Interviewer: The target is a cyanovirin-N domain-containing protein from Colletotrichum.

Target sequence: MKVSAVLALFATSAIATEFGKTCRDEHIDANTDVLTAKCDTGDGKGTLLDTSLNLNDCFGFQNNQIQYANQGHFGDVCKDCFSYRLPDPIYEIFGVFRVWMNCTCNGSPTESAINLDKTPISNKFGTLSCARG

Starting minibinder: SQIEEVERQILEAQLHHAGILEAVESGRLRLTGKELMQEPDKFLARMGELRRRHAELVAEAAQ

Structure prediction before any mutation:
Amino acid sequence: MKVSAVLALFATSAIATEFGKTCRDEHIDANTDVLTAKCDTGDGKGTLLDTSLNLNDCFGFQNNQIQYANQGHFGDVCKDCFSYRLPDPIYEIFGVFRVWMNCTCNGSPTESAINLDKTPISNKFGTLSCARG
Amino acid sequence: SQIEEVERQILEAQLHHAGILEAVESGRLRLTGKELMQEPDKFLARMGELRRRHAELVAEAAQ
Repeated sequence: MKVSAVLALFATSAIATEFGKTCRDEHIDANTDVLTAKCDTGDGKGTLLDTSLNLNDCFGFQNNQIQYANQGHFGDVCKDCFSYRLPDPIYEIFGVFRVWMNCTCNGSPTESAINLDKTPISNKFGTLSCARG
Repeated sequence: SQIEEVERQILEAQLHHAGILEAVESGRLRLTGKELMQEPDKFLARMGELRRRHAELVAEAAQ
């Protein structure tokens, strides 16, 4: 785990960056760019809440990359987005996978990829948010 | 020791995988969907091989 991920964990007790660690069943609707998932509320009882986040509120497309941007509307140029998991390079032995998103942007023959678990997207008490504040 | 060597190879494989993922994220490396799907399989296969070897060496050392 990178030092920055450790720092994010200490920010508040039930707010978690790397939302793939505390959420499951994530899915991106390719027509709306809405991410849905079931996320742990942090109550210590394993309670999961259904939650959604419109990724157009979180990302734009700049410098030929999907990047964090408040109200960035990346869906204007990025299509066919989907999520998937890749093994964590260090923690895969414990079954830890990270959530990624790929899209086809500006008609490029090569998909654009982003590690969603390394963005400001976080699980705040069972609710997905990408607000930095 | 052989155990230490395998542990070093595990770390090297982890760093290699992390480096590829970092390059993809930063835009320095662009993979097709086929190539991106192949990277997890390569990493998991290598880790499985190394972990099996590690377990064998640990078991032999315990005899």

Every structure and binding effect here is computed rather than measured. What does E to R at binder position 25 do?

Designer: E25, in helix 1, has no assignable contacts because the starting binder cannot be reliably placed on the target. The design scores below the start, which remains the baseline. Its placement is also uncertain, so contacts offer no explanation.

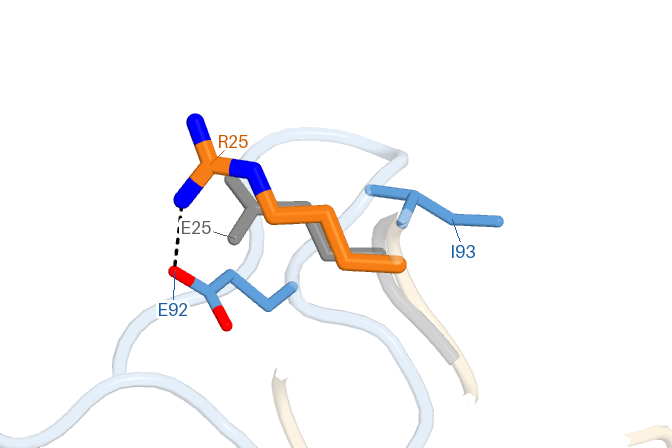
E to R at position 25 near target E92 and I93, with the old binder overlaid on the new pose, old side chain gray, new one orange and target residues blue. These views use one predicted model apiece and draw its polar contacts as dashes; a bond that most other predictions lack is treated as absent in the text.

Interviewer: And M to R at position 47?

Designer: M47, in helix 2, likewise has no known partner. Computed binding goes down, and no dependable pose emerges.

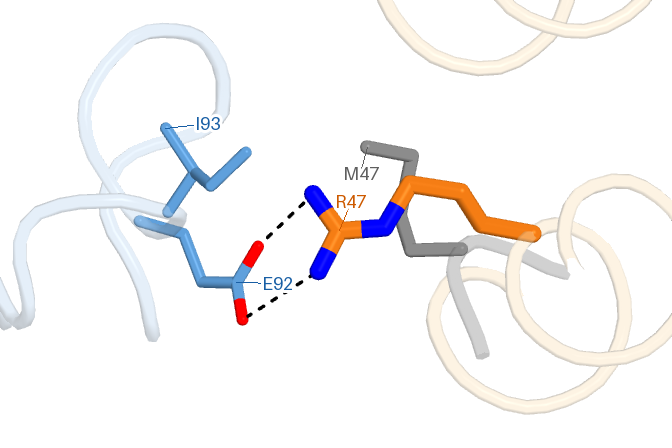
M to R at position 47, with target E92 and I93.

Interviewer: What about R to Y at position 51?

Designer: The contacts of R51, further along helix 2, are also unknown. This is a poorer predicted binder, still without a settled position.

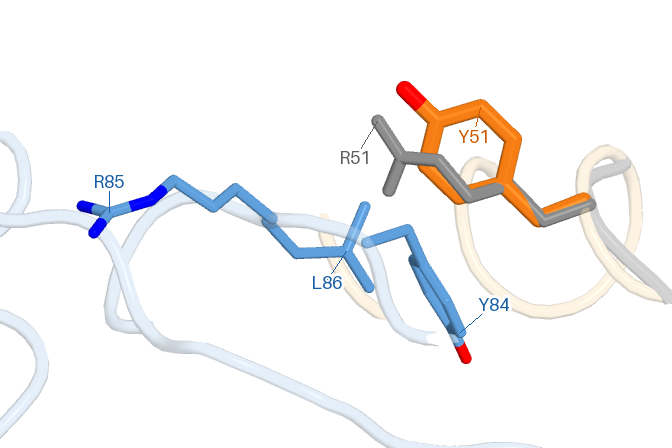
R to Y at position 51, overlaid near target Y84, R85 and L86.

Interviewer: Suppose Q to F at position 14 comes with G to K at position 33?

Designer: They sit in helices 1 and 2 respectively, neither with defined contacts. The pair is predicted to be deleterious. Placement stays doubtful, and their effects cannot be separated.

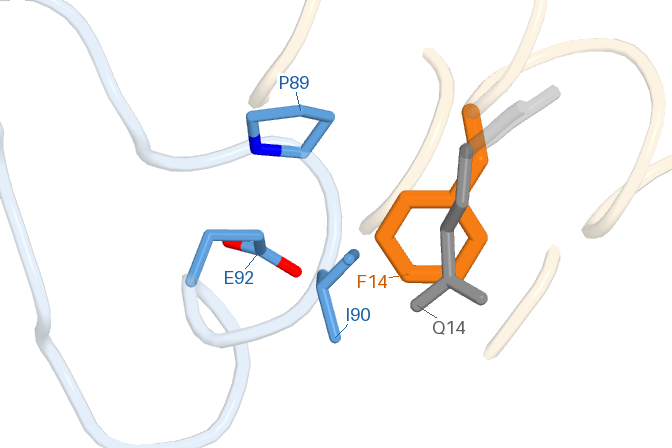
Q to F at position 14, with target P89, I90 and E92.

Interviewer: And Q to L at position 14, alone?

Designer: Against the same unplaced Q14, leucine scores below the baseline. Both hydrophobic replacements appear in poorer designs, which may suggest a preference for a polar residue, but no trustworthy structure shows why.

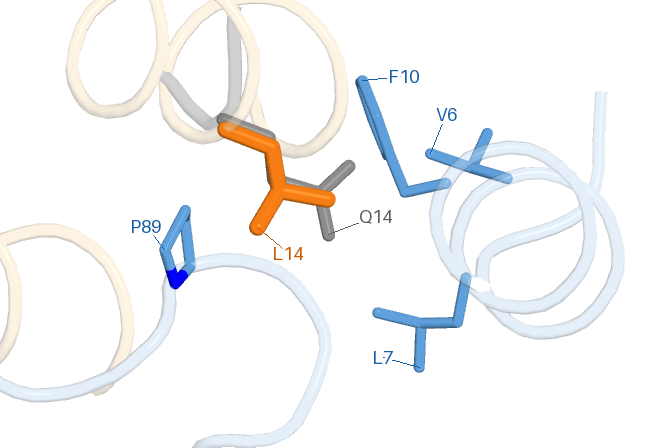
Q to L at position 14, overlaid near target V6, L7, F10 and P89.

Interviewer: How about V to S at position 24 with R to D at position 51?

Designer: Neither V24, in helix 1, nor R51 has an established partner. The modelled interaction gets weaker, with the geometry too uncertain to suggest a cause.

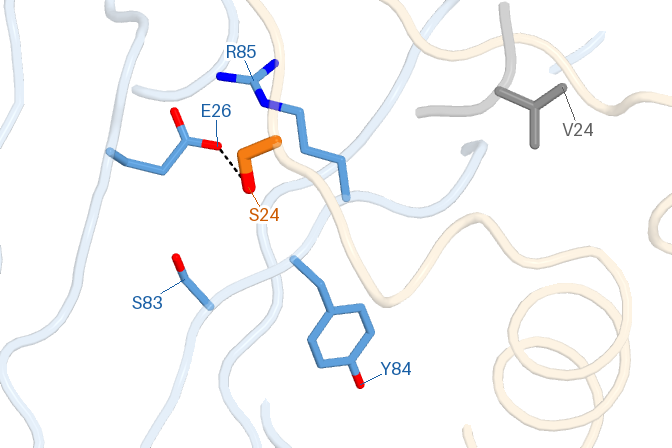
V to S at position 24, overlaid near target E26, S83, Y84 and R85.

Interviewer: What happens with H to W at position 17?

Designer: H17, in helix 1, has no contacts I can trust. Computed binding goes up sharply, and this design becomes the baseline. The binder now has a defined pose, with W17 lying against target L86, P87 and P89 and hydrogen bonding to the P87 backbone. The broad indole probably suits this nonpolar, proline-rich patch, while its NH fixes the orientation.

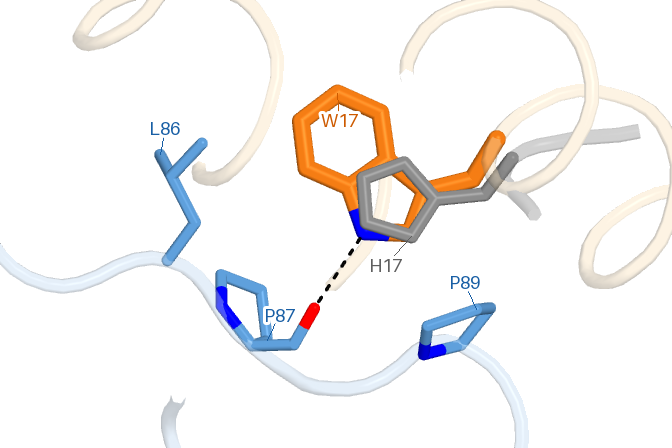
H to W at position 17, with target L86, P87 and P89.

Interviewer: Then W to M at position 17?

Designer: That replaces the ring spanning target L86, P87 and P89. The design scores far below the baseline. Methionine keeps only P89, and binder L44 loses target F97. New contacts from binder R30 to target T110 and binder M37 to target L86 do not compensate. Hydrophobicity alone seems insufficient without the ring's shape or hydrogen bond.

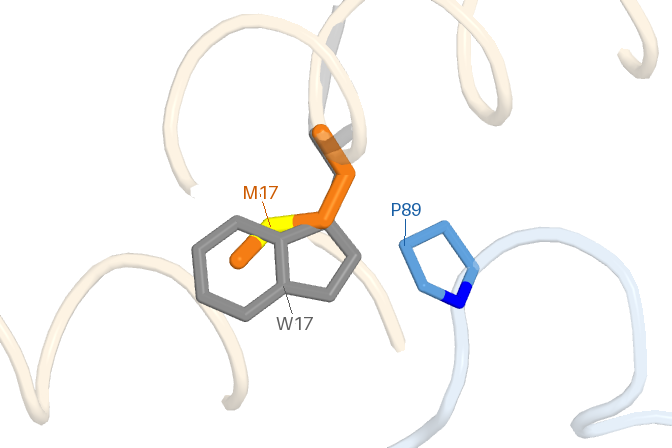
W to M at position 17, overlaid near target P89.

Interviewer: What of T to N at position 32 plus L to E at position 44?

Designer: T32, in the binder's loop, has no lasting contact, while L44 in helix 2 rests against target P87, E92 and F97. Together they make a poorer predicted binder. N32 reaches target E111, and E44 keeps P87 and F97 but loses E92. A carboxylate may be unwelcome among nonpolar groups and near another glutamate, though neither mutation is isolated.

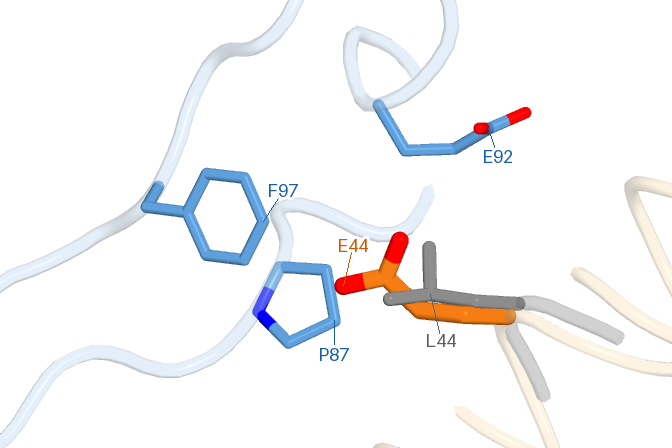
L to E at position 44, with target P87, E92 and F97.

Interviewer: And L to I at position 31?

Designer: This loop leucine has no consistent partner. The mutation is predicted to be neutral and is not kept. I31 grazes target T110 and E111, while binder L44 loses target F97, so that contact may be dispensable by itself.

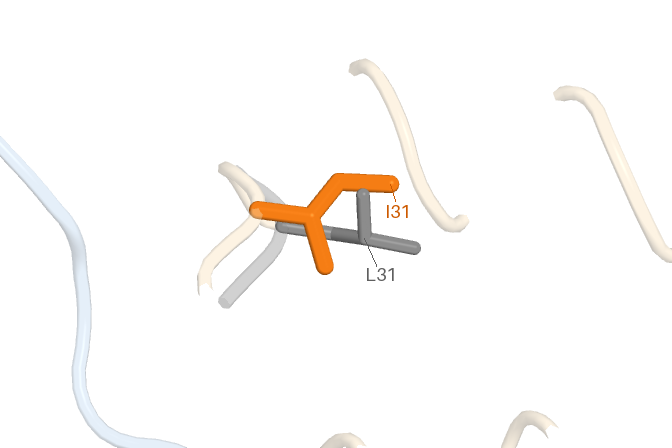
L to I at position 31, with no target residue close enough to draw.

Interviewer: What does I to M at position 10 do?

Designer: I10, in helix 1, makes no persistent contact. Computed binding is about unchanged, and isoleucine stays. Methionine finds no steady partner either, which likely explains the indifference.

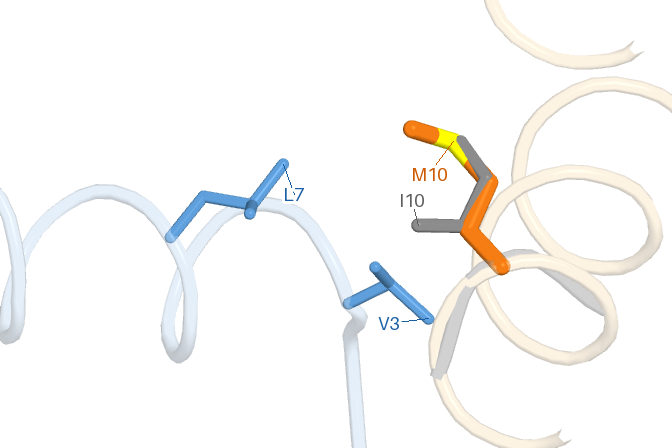
I to M at position 10, overlaid near target V3 and L7.

Interviewer: How about P to F at position 40 with F to V at position 43?

Designer: Both are in helix 2, where P40 meets target L86 and P87, and F43 covers target P87, P89 and E92. The modelled interaction gets much weaker. F40 retains only L86, and V43 has no stable contact. Binder W17 also loses its packing against P87, and binder L44 loses target F97. Added bulk at 40, lost bulk at 43, or both could be responsible.

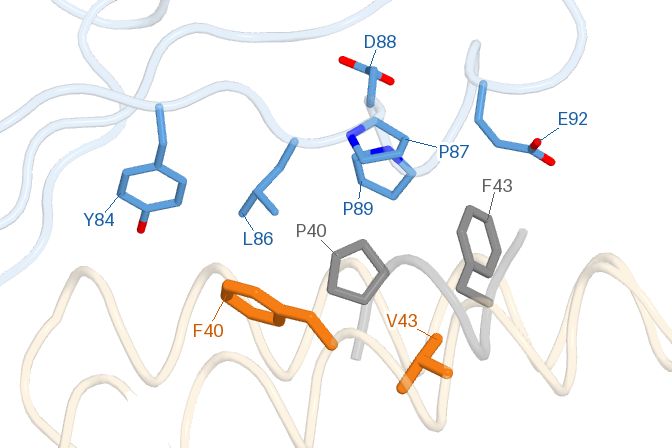
P to F at position 40 and F to V at position 43, with target L86, P87, P89 and E92.

Interviewer: And P to Y at position 40, by itself?

Designer: Again the proline starts against target L86 and P87. This is predicted to be strongly deleterious. The binder can no longer be placed reliably, even with its F43 intact, suggesting that an aromatic ring does not fit at 40.

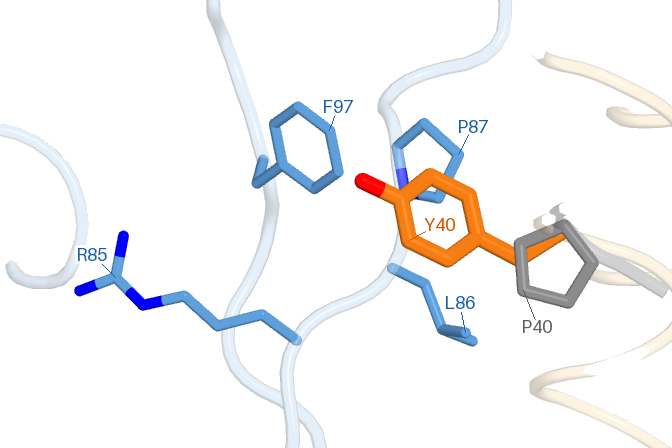
P to Y at position 40, laid onto the earlier pose near target R85, L86, P87 and F97.

Interviewer: What about T to S at position 32 with M to K at position 37?

Designer: Neither T32 in the loop nor M37 in helix 2 touches the target consistently. The design scores above the baseline, and both mutations carry forward. The new residues also lack steady contacts, so the gain is unexplained and cannot be assigned to either.

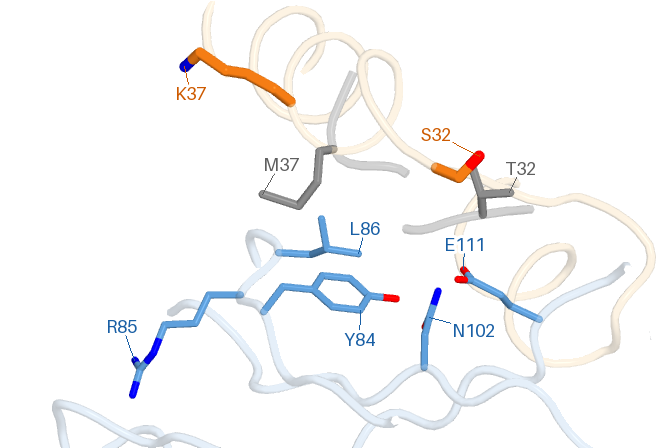
M to K at position 37 and T to S at position 32, with target Y84, L86, N102 and E111.

Interviewer: And P to G at position 40?

Designer: P40 still sits against target L86 and P87. The modelled interaction gets stronger, making this the baseline. G40 only brushes P87, and binder M47 loses target E92. However, the backbone of binder S26 gains a hydrogen bond to target Q65, and binder R30 bonds to the backbone and side chain of target T110. Removing bulk may let the binder settle more favorably, consistent with the poor showing of both aromatic replacements.

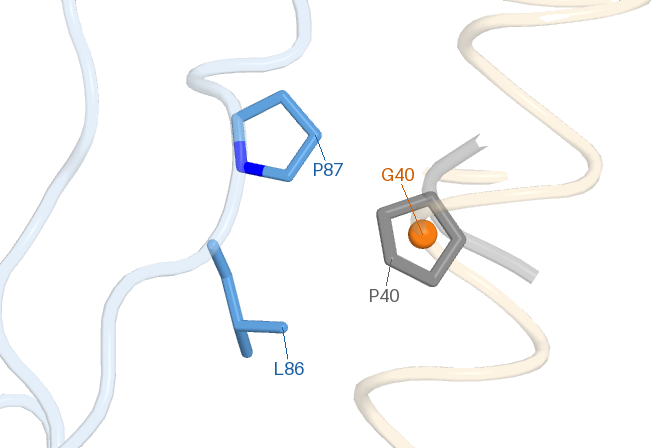
P to G at position 40, with target L86 and P87.

Interviewer: What does R to K at position 30 do?

Designer: R30, in the loop, lies against target T110 and hydrogen bonds to the T110 and E111 backbones and the T110 and S112 side chains. The design scores about level with the baseline, so arginine stays. Lysine still leans on T110 but bonds to the backbone of target N64 instead. Either long, basic side chain appears able to find a partner here.

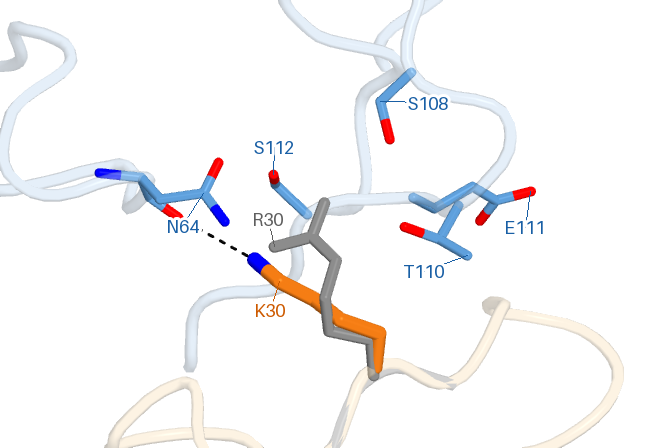
R to K at position 30, with target N64, T110, E111 and S112.

Interviewer: Which design is best overall?

Designer: The one combining H to W at position 17, T to S at position 32, M to K at position 37 and P to G at position 40. It is a far better predicted binder than the start, with a confidently modelled interface.

Final sequence: SQIEEVERQILEAQLHWAGILEAVESGRLRLSGKELKQEGDKFLARMGELRRRHAELVAEAAQ

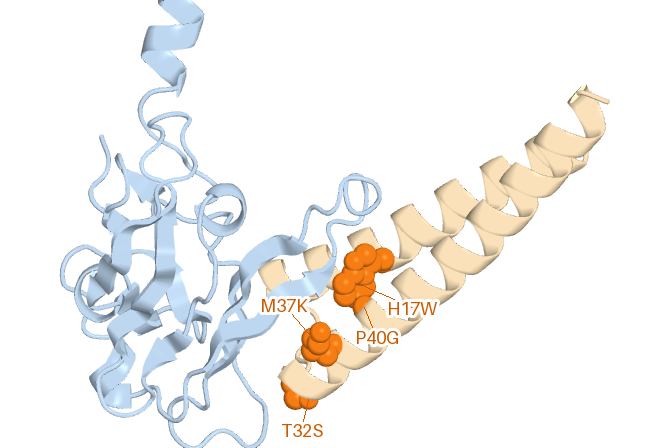
The whole final complex, with the target pale blue, the binder pale orange and side chains that differ from the start as orange spheres.

Interviewer: So what does this target want from a binder?

Designer: The predictions favor covering target L86, P87 and P89, above all with tryptophan at binder position 17, which offers both a broad surface and a hydrogen bond. Binder A18, L21, F43 and L44 surround it with nonpolar contacts. In the final model, binder L21 and V24 also meet target W100, while binder L36 and K37 lie against target Y84 and L86.

Polar contacts complete the site. Binder E25 and R51 form salt bridges with target K118 and E92 respectively, and binder Q14 bonds to the target P89 backbone, though these positions are varied only before a reliable pose appears. The binder's loop engages target T110 to S112, with arginine or lysine acceptable at 30.

At position 40, the predictions prefer glycine and disfavor aromatic bulk. They also argue against methionine at 17 and, less certainly because the evidence comes from paired mutations, against shrinking residue 43 or putting a negative charge at 44.